# Designing a nanobody against immunity protein Imm1

The target is immunity protein Imm1 from Micromonospora.

Target sequence: MMSFRAVWTVLNPEGEPSGGEMVVRDPADIDRLIAALSEPGATAAMVHHSGRPKVYDEDLGEVPDHDMTIGVWQGFGYLSFADLDHDFAHLDGVPGSPGFAADYAEYPAGSGVTLQELRAALAEFLESAQRPTRVNWREPM

Starting nanobody, numbered sequentially along the chain: QVQLVESGGGLVQPGRSLRLSCAASGYDLEFFGTAWYRQAPGKQRELVASIGSIFRIEYADSVKGRFTISRDNGKNTVYLQMNSLKPEDTAVYYCNVNDGLYWGQGTQVTVSS

Computed backbone of the complex, before any changes:
């Protein structure tokens, strides 16, 4: 049974942080995640897929074999991704999309896509456990 | 309640090593970005090293090759191995999760002869 776990931080209006967390198992969960990340004060989510193995790192021990983040900002969706087969990349998105930086995620200007495209990419990721192919990717520099 | 507790600081001579630890409770470090920052007297807090994942590990230029960040997810603890210490490494060292949203109390590292 395929799922992915997303964790993020939400800063309330008084500046107090709280943890956000969700396990995504179906398309309705994707809609809920996008809505949660659209809330004021929400950061980008760090994401790990249940269909991917853990690998051993000499310095970190057992860790996921992939790195994915999801951001929502000003009506645009953002992704970053890396694994052993893909160097770190952001989406190659809509030219007018703004830059967005949060926590351990930085998304350059032009890397945002529509929320409809984000939803579709996340549905692909949920089923495949692989970097989504329905969107375009760009490596920094 | 989130708590980050640093330990392992102290007074050491130049060229020696220290290993800092940051034990977390209330957060699962495996799922969050973790970092070490330091602040010398009269200076702003600066990033020393960070882990987003095995694909996103970063170091300040001044510590590359000398310091190593690591994490033991089973103990929910992040480490900073500091080798070849120099007087300019003197500072209070803080661990942090989520880009400064939670900080520990800090541990003093003093490098002097």
């Amino acid at each position: 049974m395929m799922s992915f776990r997303a964790v993020w931080t939400v800063l309330n209006p008084e500046g107090e942080p709280s943890g956000g967390e969700m396990v995504v198992r179906d398309p309705a969960d994707i809609d809920r995640l996008i809505a949660a990340l659209s809330e004021p004060g929400a950061t980008a989510a760090m994401v790990h897929h249940s269909g991917r193995p853990k690998v051993y790192d000499e310095d970190l021990g057992e860790v996921p074999d992939h790195d994915m983040t999801i951001g929502v900002w000003q009506g645009f969706g953002y992704l970053s991704f890396a694994d052993l087969d893909h160097d770190f990349a952001h989406l190659d998105g809509v030219p007018g999309s703004p830059g967005f930086a949060a926590d351990y995620a930085e998304y350059p200007a032009g890397s945002g896509v529509t929320l409809q495209e984000l939803r579709a990419a996340l549905a692909e990721f949920l089923e495949s456990a692989q970097r989504p192919t329905r969107v375009n990717w760009r490596e920094p520099m | 309640q989130v708590q980050l507790v640093e330990s392992g600081g102290g007074l050491v001579q130049p060229g020696r090593s220290l290993r800092l630890s940051c034990a977390a409770s209330g957060y699962d470090l495996e799922f969050f970005g973790t970092a070490w920052y330091r602040q010398a007297p009269g200076k702003q807090r600066e990033l020393v090293a960070s882990i987003g994942s095995i694909f996103r590990i970063e170091y300040a230029d001044s510590v590359k090759g000398r310091f190593t960040i690591s994490r033991d997810n089973g103990k929910n603890t992040v480490y900073l191995q500091m080798n070849s210490l120099k007087p300019e490494d003197t500072a209070v060292y803080y661990c942090n999760v989520n880009d400064g949203l939670y900080w520990g109390q800090g541990t003093q590292v003093t490098v002097s002869s």

All structures and binding effects here are computed rather than measured, and may be mistaken.

## Mutant 1

Is T34S/N98D/D99N/L101K an improvement or a regression from the starting design, our first reference? A predicted regression. In CDR3, Asp98 trades a hydrogen bond to the target's Thr9 for a salt bridge with Arg5, and Lys101 pairs with the target's Glu21. But Asp98 also nears that glutamate, and the pose shifts, separating framework Ser70 and Arg71 from the target's Asp59. These costs may outweigh the new pairs.

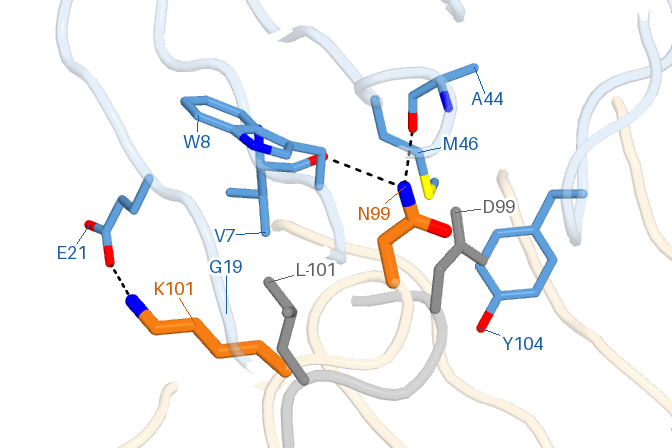
D99N and L101K near the target's Val7, Glu21 and Tyr104, with the old binder laid onto the new pose (old side chains gray, new ones orange, target blue). Here and below, any dashes link polar atoms that lie close in one sampled model; the text goes by what most predictions agree on, which may be fewer bonds.

## Mutant 2

Should I54W be considered a downgrade? Yes, a large predicted one, with no reliable pose. In the reference, CDR2's Ile54 nestles against the target's Asp57, Leu60 and Val63. Tryptophan is probably too bulky for that spot.

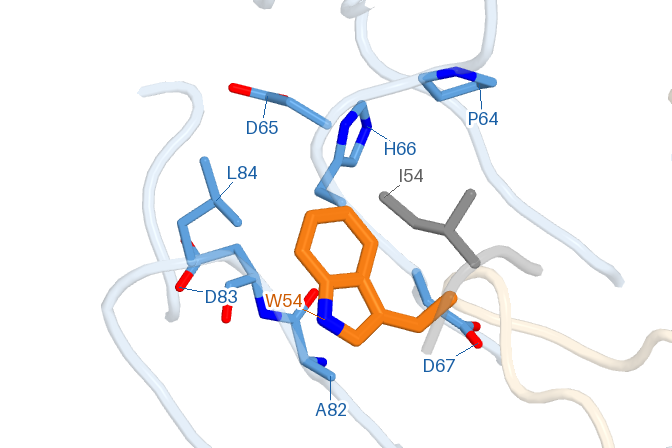
I54W laid onto the earlier pose, near the target's Asp65, His66 and Asp67.

## Mutant 3

Is a colleague right that G33T/R56E/N98S/L101I binds more poorly? Yes, far more poorly by prediction, and its placement is uncertain. In the reference, CDR2's Arg56 forms a salt bridge with the target's Asp67. Glutamate would turn that attraction into repulsion, a plausible cause among the four changes.

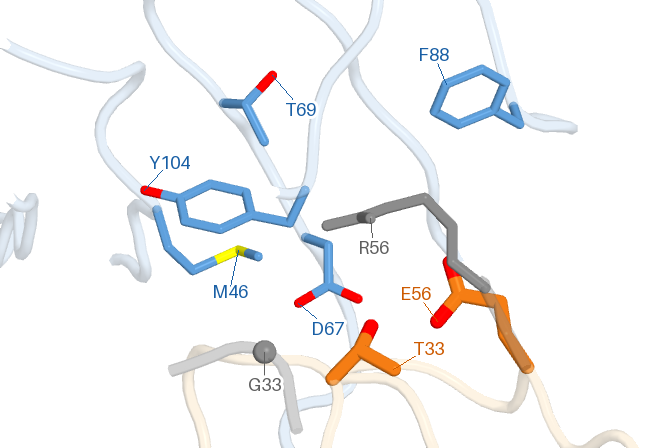
R56E and G33T near the target's Met46, Asp67 and Tyr104.

## Mutant 4

Does F31T/R56F damage binding? It does; predicted binding suffers badly, and no clear pose emerges. CDR1's Phe31 only grazes the target, so the likelier loss is Arg56. Phenylalanine can replace neither its charge pairing with the target's Asp67 nor its hydrogen bond to the Tyr104 backbone.

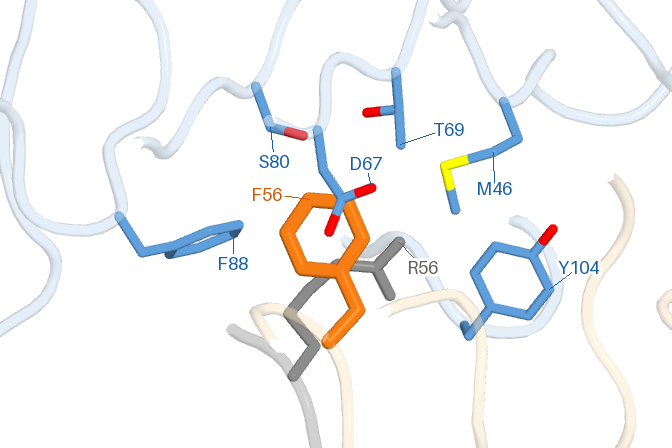
R56F near the target's Asp67, Phe88 and Tyr104.

## Mutant 5

Does F31Q/L101Y make a weaker binder? Yes, it is predicted to be weaker, and its pose is doubtful. CDR3's Leu101 rests on the target's Thr9 and Pro17, where tyrosine may fit less well, though losing the binder's Phe31 ring could also matter.

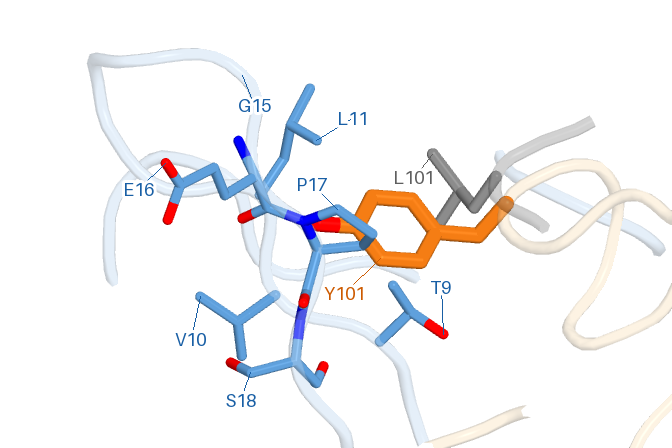
L101Y laid onto the earlier pose, near the target's Thr9 and Pro17.

## Mutant 6

Does T34H/I54A/D99F move binding forward or back? Far back in the prediction, with no dependable pose. Replacing Asp99 removes a like charge beside the target's Asp103, but alanine at binder position 54 is probably too short to reach the target's Leu60 and Val63. The individual effects cannot be separated.

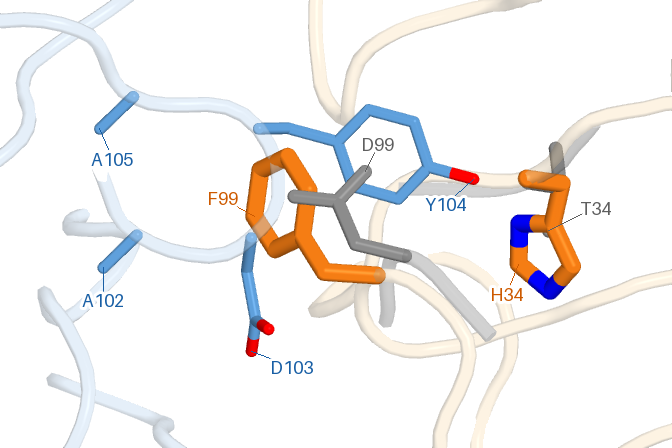
D99F and T34H laid onto the earlier pose, near the target's Asp103 and Tyr104.

## Mutant 7

Would Y27F/S50L/L101Q be a step down? Yes, a steep one as computed, and the pose is unresolved. The binder's Tyr27 and Ser50 have little or no target contact, while Leu101 lies on the target's Thr9 and Pro17. Polar glutamine may weaken that packing, but the contacts hardly explain so large a drop.

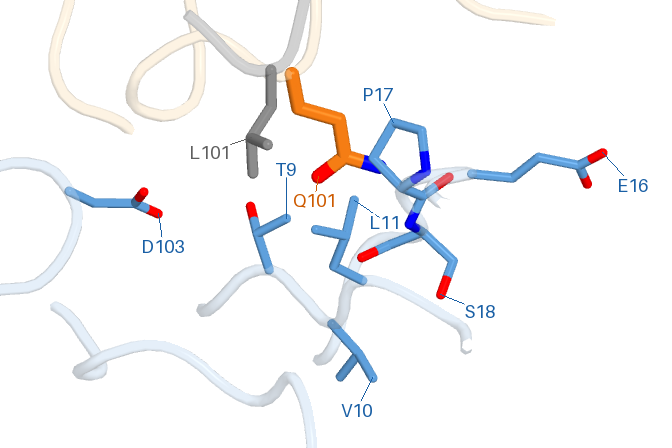
L101Q laid onto the earlier pose, near the target's Thr9 and Pro17.

## Mutant 8

Is it true that E30V/G52I binds less well? No, it is predicted to bind more strongly, and becomes the reference. In CDR1, Val30 gives up a salt bridge with the target's Lys54 and leans on Pro64. In CDR2, Ile52 meets the target's Met46 and Tyr104, which glycine left largely uncovered. The added nonpolar packing may more than repay the lost bridge.

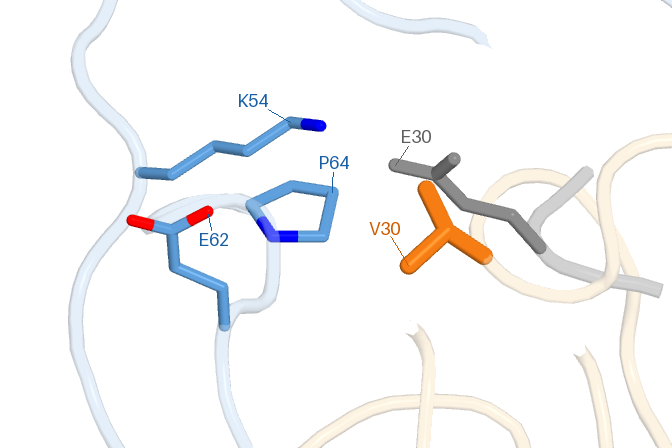
E30V near the target's Lys54, Glu62 and Pro64.

## Mutant 9

Does G33S/G100E harm binding? It doesn't; predicted binding holds about steady, and the reference stays. CDR1's Gly33 has a backbone hydrogen bond to the target's Tyr104, whereas serine merely brushes Tyr104 and Met46. CDR3's Glu100 puts a like charge near the target's Asp103. Neither adds an evident attraction.

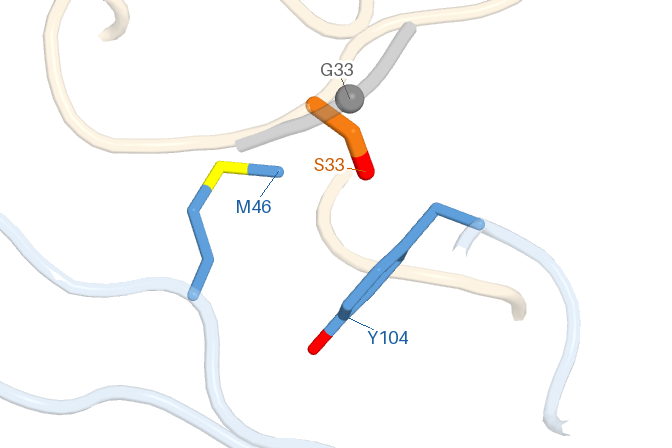
G33S near the target's Met46 and Tyr104.

## Mutant 10

Is G33E a weaker binder? Stronger, in fact, by prediction, so it is the new reference. Glu33 packs against the target's Tyr104 in place of glycine's backbone hydrogen bond, and the binder's Phe31 gains contact with the target's Pro64. With no salt bridge formed, glutamate's length probably matters more than its charge.

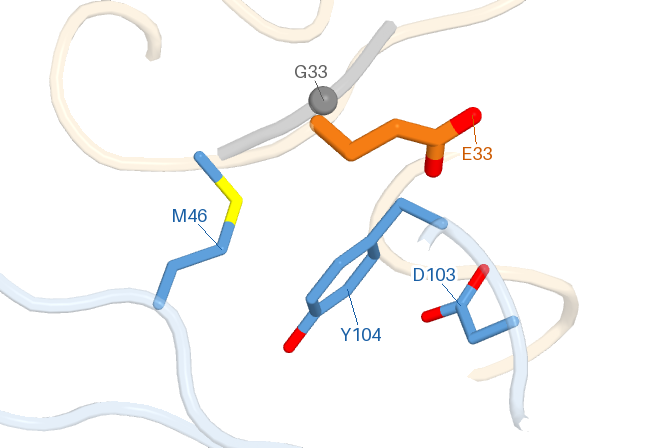
G33E near the target's Met46, Asp103 and Tyr104.

## Mutant 11

Is F31Y/F32Y/I51P/R56E a gain or a loss? A large predicted loss, with no trustworthy pose. Glu56 again opposes the charge of the target's Asp67. Proline may distort CDR2 where Ile51 touches the target's Leu60, and the tyrosines add hydroxyls to rings that contact the target's His48, Pro64 and Val7. Any of these could contribute.

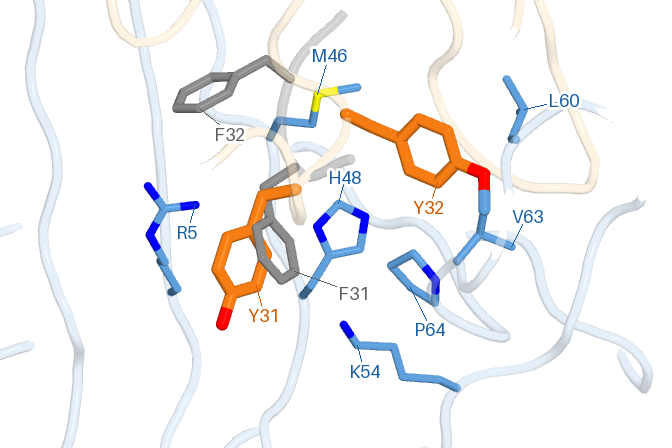
F31Y and F32Y near the target's Arg5, His48 and Pro64.

## Mutant 12

Should we count D28E/V30E/L101R as a downgrade? No, it is a predicted upgrade, and all three changes carry forward. Glu28 reaches the target's Arg5, which aspartate did not, although it also nears Glu21. The restored Glu30 pairs with the target's Lys54 and hydrogen-bonds to His48. Arg101 keeps leucine's contact with the target's Pro17 and pairs with Asp103. Better charge matching probably helps, as may new packing by the binder's Phe31.

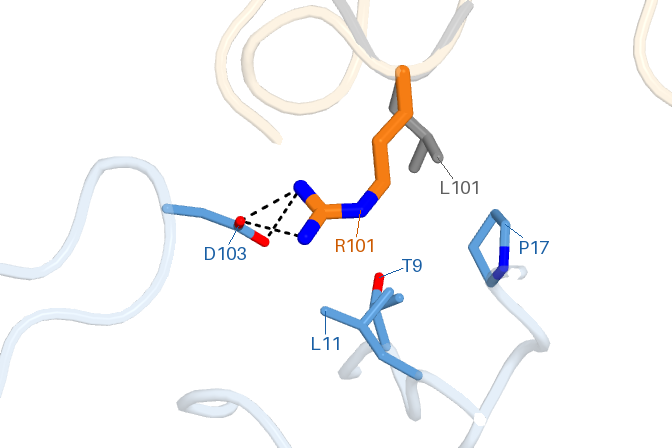
L101R near the target's Leu11, Pro17 and Asp103, with the old binder laid onto the new pose.

## Mutant 13

Is a colleague correct to expect poorer binding from F31W/S53E/D99K/R101W? Yes, it is computed to be far poorer. Both tryptophans touch more of the target, but Trp101 forfeits the salt bridge to the target's Asp103. CDR2's Glu53 replaces serine's hydrogen bond to the target's Asp67 with an adjacent negative charge. Extra bulk apparently cannot compensate.

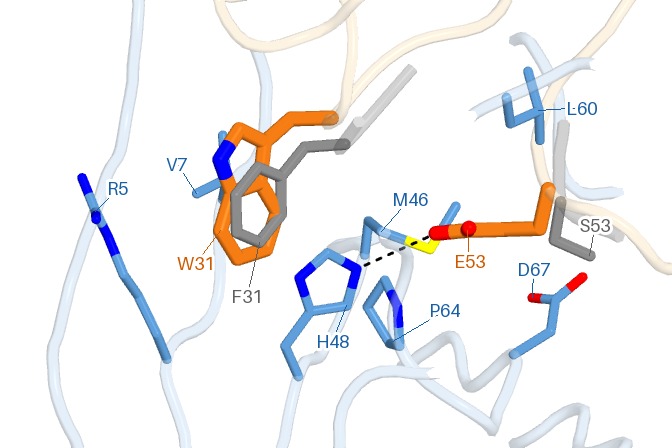
F31W and S53E near the target's Met46, His48 and Asp67.

## Mutant 14

Does E28D/F55I/I57P hurt binding? It does, severely in the prediction, leaving no settled pose. The shorter Asp28 may fall short of the target's Arg5. In CDR2, isoleucine replaces a ring spread over the target's Asp65 to Asp67 and Ala82 to Leu84, and Pro57 could bend the loop despite replacing a residue with no lasting target contact.

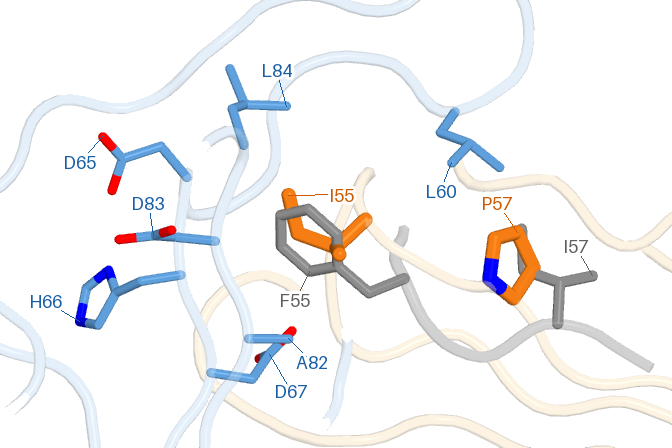
F55I and I57P near the target's Leu60, His66 and Leu84.

## Mutant 15

Does F32I/E33M/F55L/D99K weaken the binder? No, it is predicted to strengthen it, and the mutant becomes the reference. Met33 keeps the contact with the target's Tyr104 without a charge, and Lys99 joins it there, ending aspartate's clash of charge with the target's Asp103. Leu55 covers a smaller patch, the target's His66, Ala82 and Asp83, while Ile32 lets go of Val7. Shedding negative charge may help, but D99K also appears in mutant 13, so it guarantees nothing.

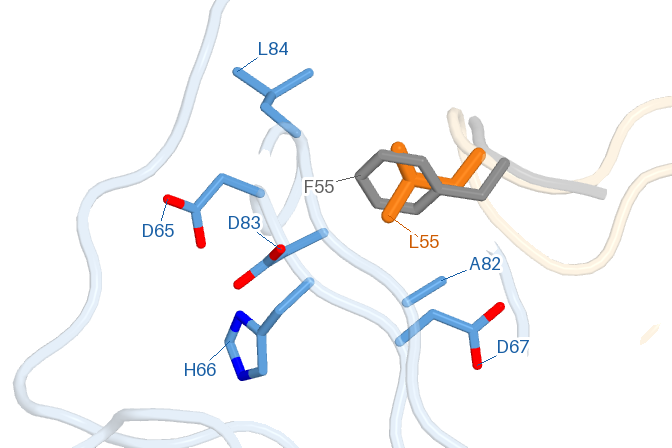
F55L near the target's His66, Ala82 and Asp83.

## Mutant 16

Is E30Q/S53T/L55Y an improvement or a regression? A large predicted regression. Tyr55 adds hydrogen bonds to the target's backbone at Asp65 and Leu84, and Thr53 keeps the bond to Asp67. Neutral Gln30, however, loses glutamate's hold on the target's Lys54, His48 and Pro64. Unlike the earlier valine, it offers no packing in return, which may explain part of the drop.

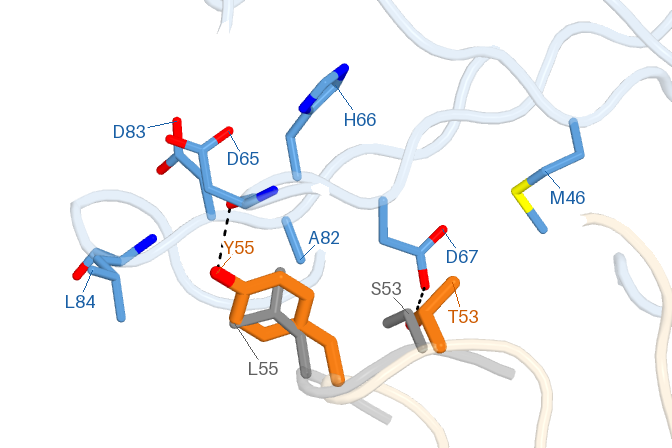
L55Y and S53T near the target's Asp65, Asp67 and Leu84.

## Mutant 17

Is F31L/I54F/R56K/R101L a downgrade? Yes, a major one by prediction, without a credible pose. Leu31 removes a ring lying across the target's Arg5, Val7, Met46 and His48. Phe54 may crowd the site that suits isoleucine, and Lys56 keeps arginine's charge but not its shape. Arg101 now only skims the target, so its loss probably matters less.

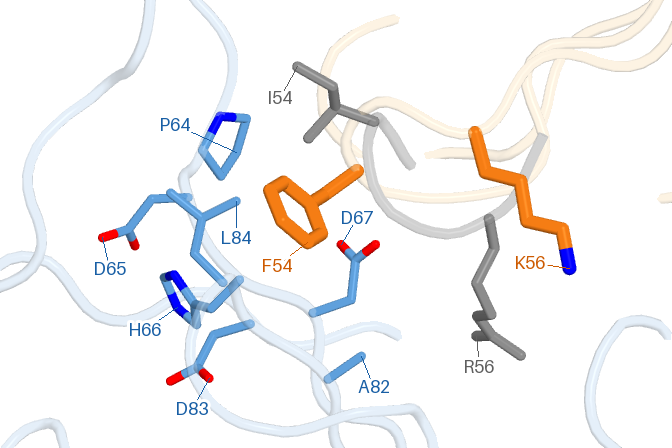
I54F and R56K laid near the target's Asp65, His66 and Asp67.

## What the predictions favor

The best design is mutant 15, predicted to bind far better than the start, with a confidently modelled interface. It carries D28E, F32I, G33M, G52I, F55L, D99K and L101R.

Final sequence: QVQLVESGGGLVQPGRSLRLSCAASGYELEFIMTAWYRQAPGKQRELVASIISILRIEYADSVKGRFTISRDNGKNTVYLQMNSLKPEDTAVYYCNVNKGRYWGQGTQVTVSS

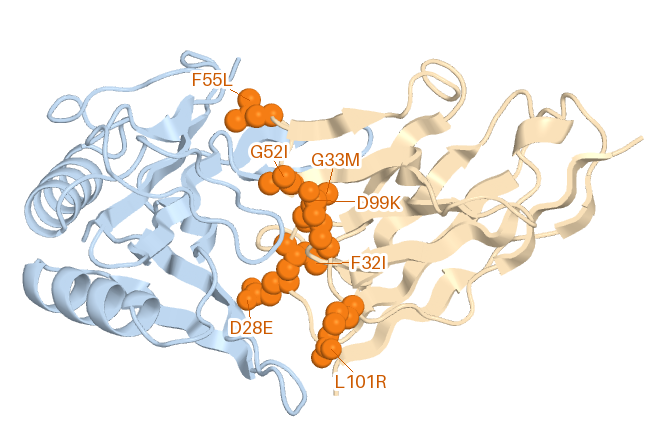
The final complex, with the target pale blue, the binder pale orange and side chains that differ from the start as orange spheres.

In CDR1, the predictions favor glutamates at binder positions 28 and 30, facing the target's Arg5 and Lys54, and Phe31 over the target's Val7, Met46 and His48. They also favor covering the target's Tyr104 with side chains that have substantial nonpolar stretches, here Met33, Ile52 and Lys99.

In CDR2, they favor midsized hydrophobic residues: Ile51 and Ile54 against the target's Leu60, and Leu55 against its His66 and Ala82. The target's Asp67 is well served by a small hydrogen-bonding Ser53 and a positive Arg56, while framework Ser70 and Arg71 hold the target's Asp59.

They argue against tryptophan at binder position 54 and, less directly, against replacing Arg56, putting proline in CDR2 or placing acids beside the target's Asp67. Only I54W and G33E are tested alone, so the other preferences are inferred from contacts and combined changes.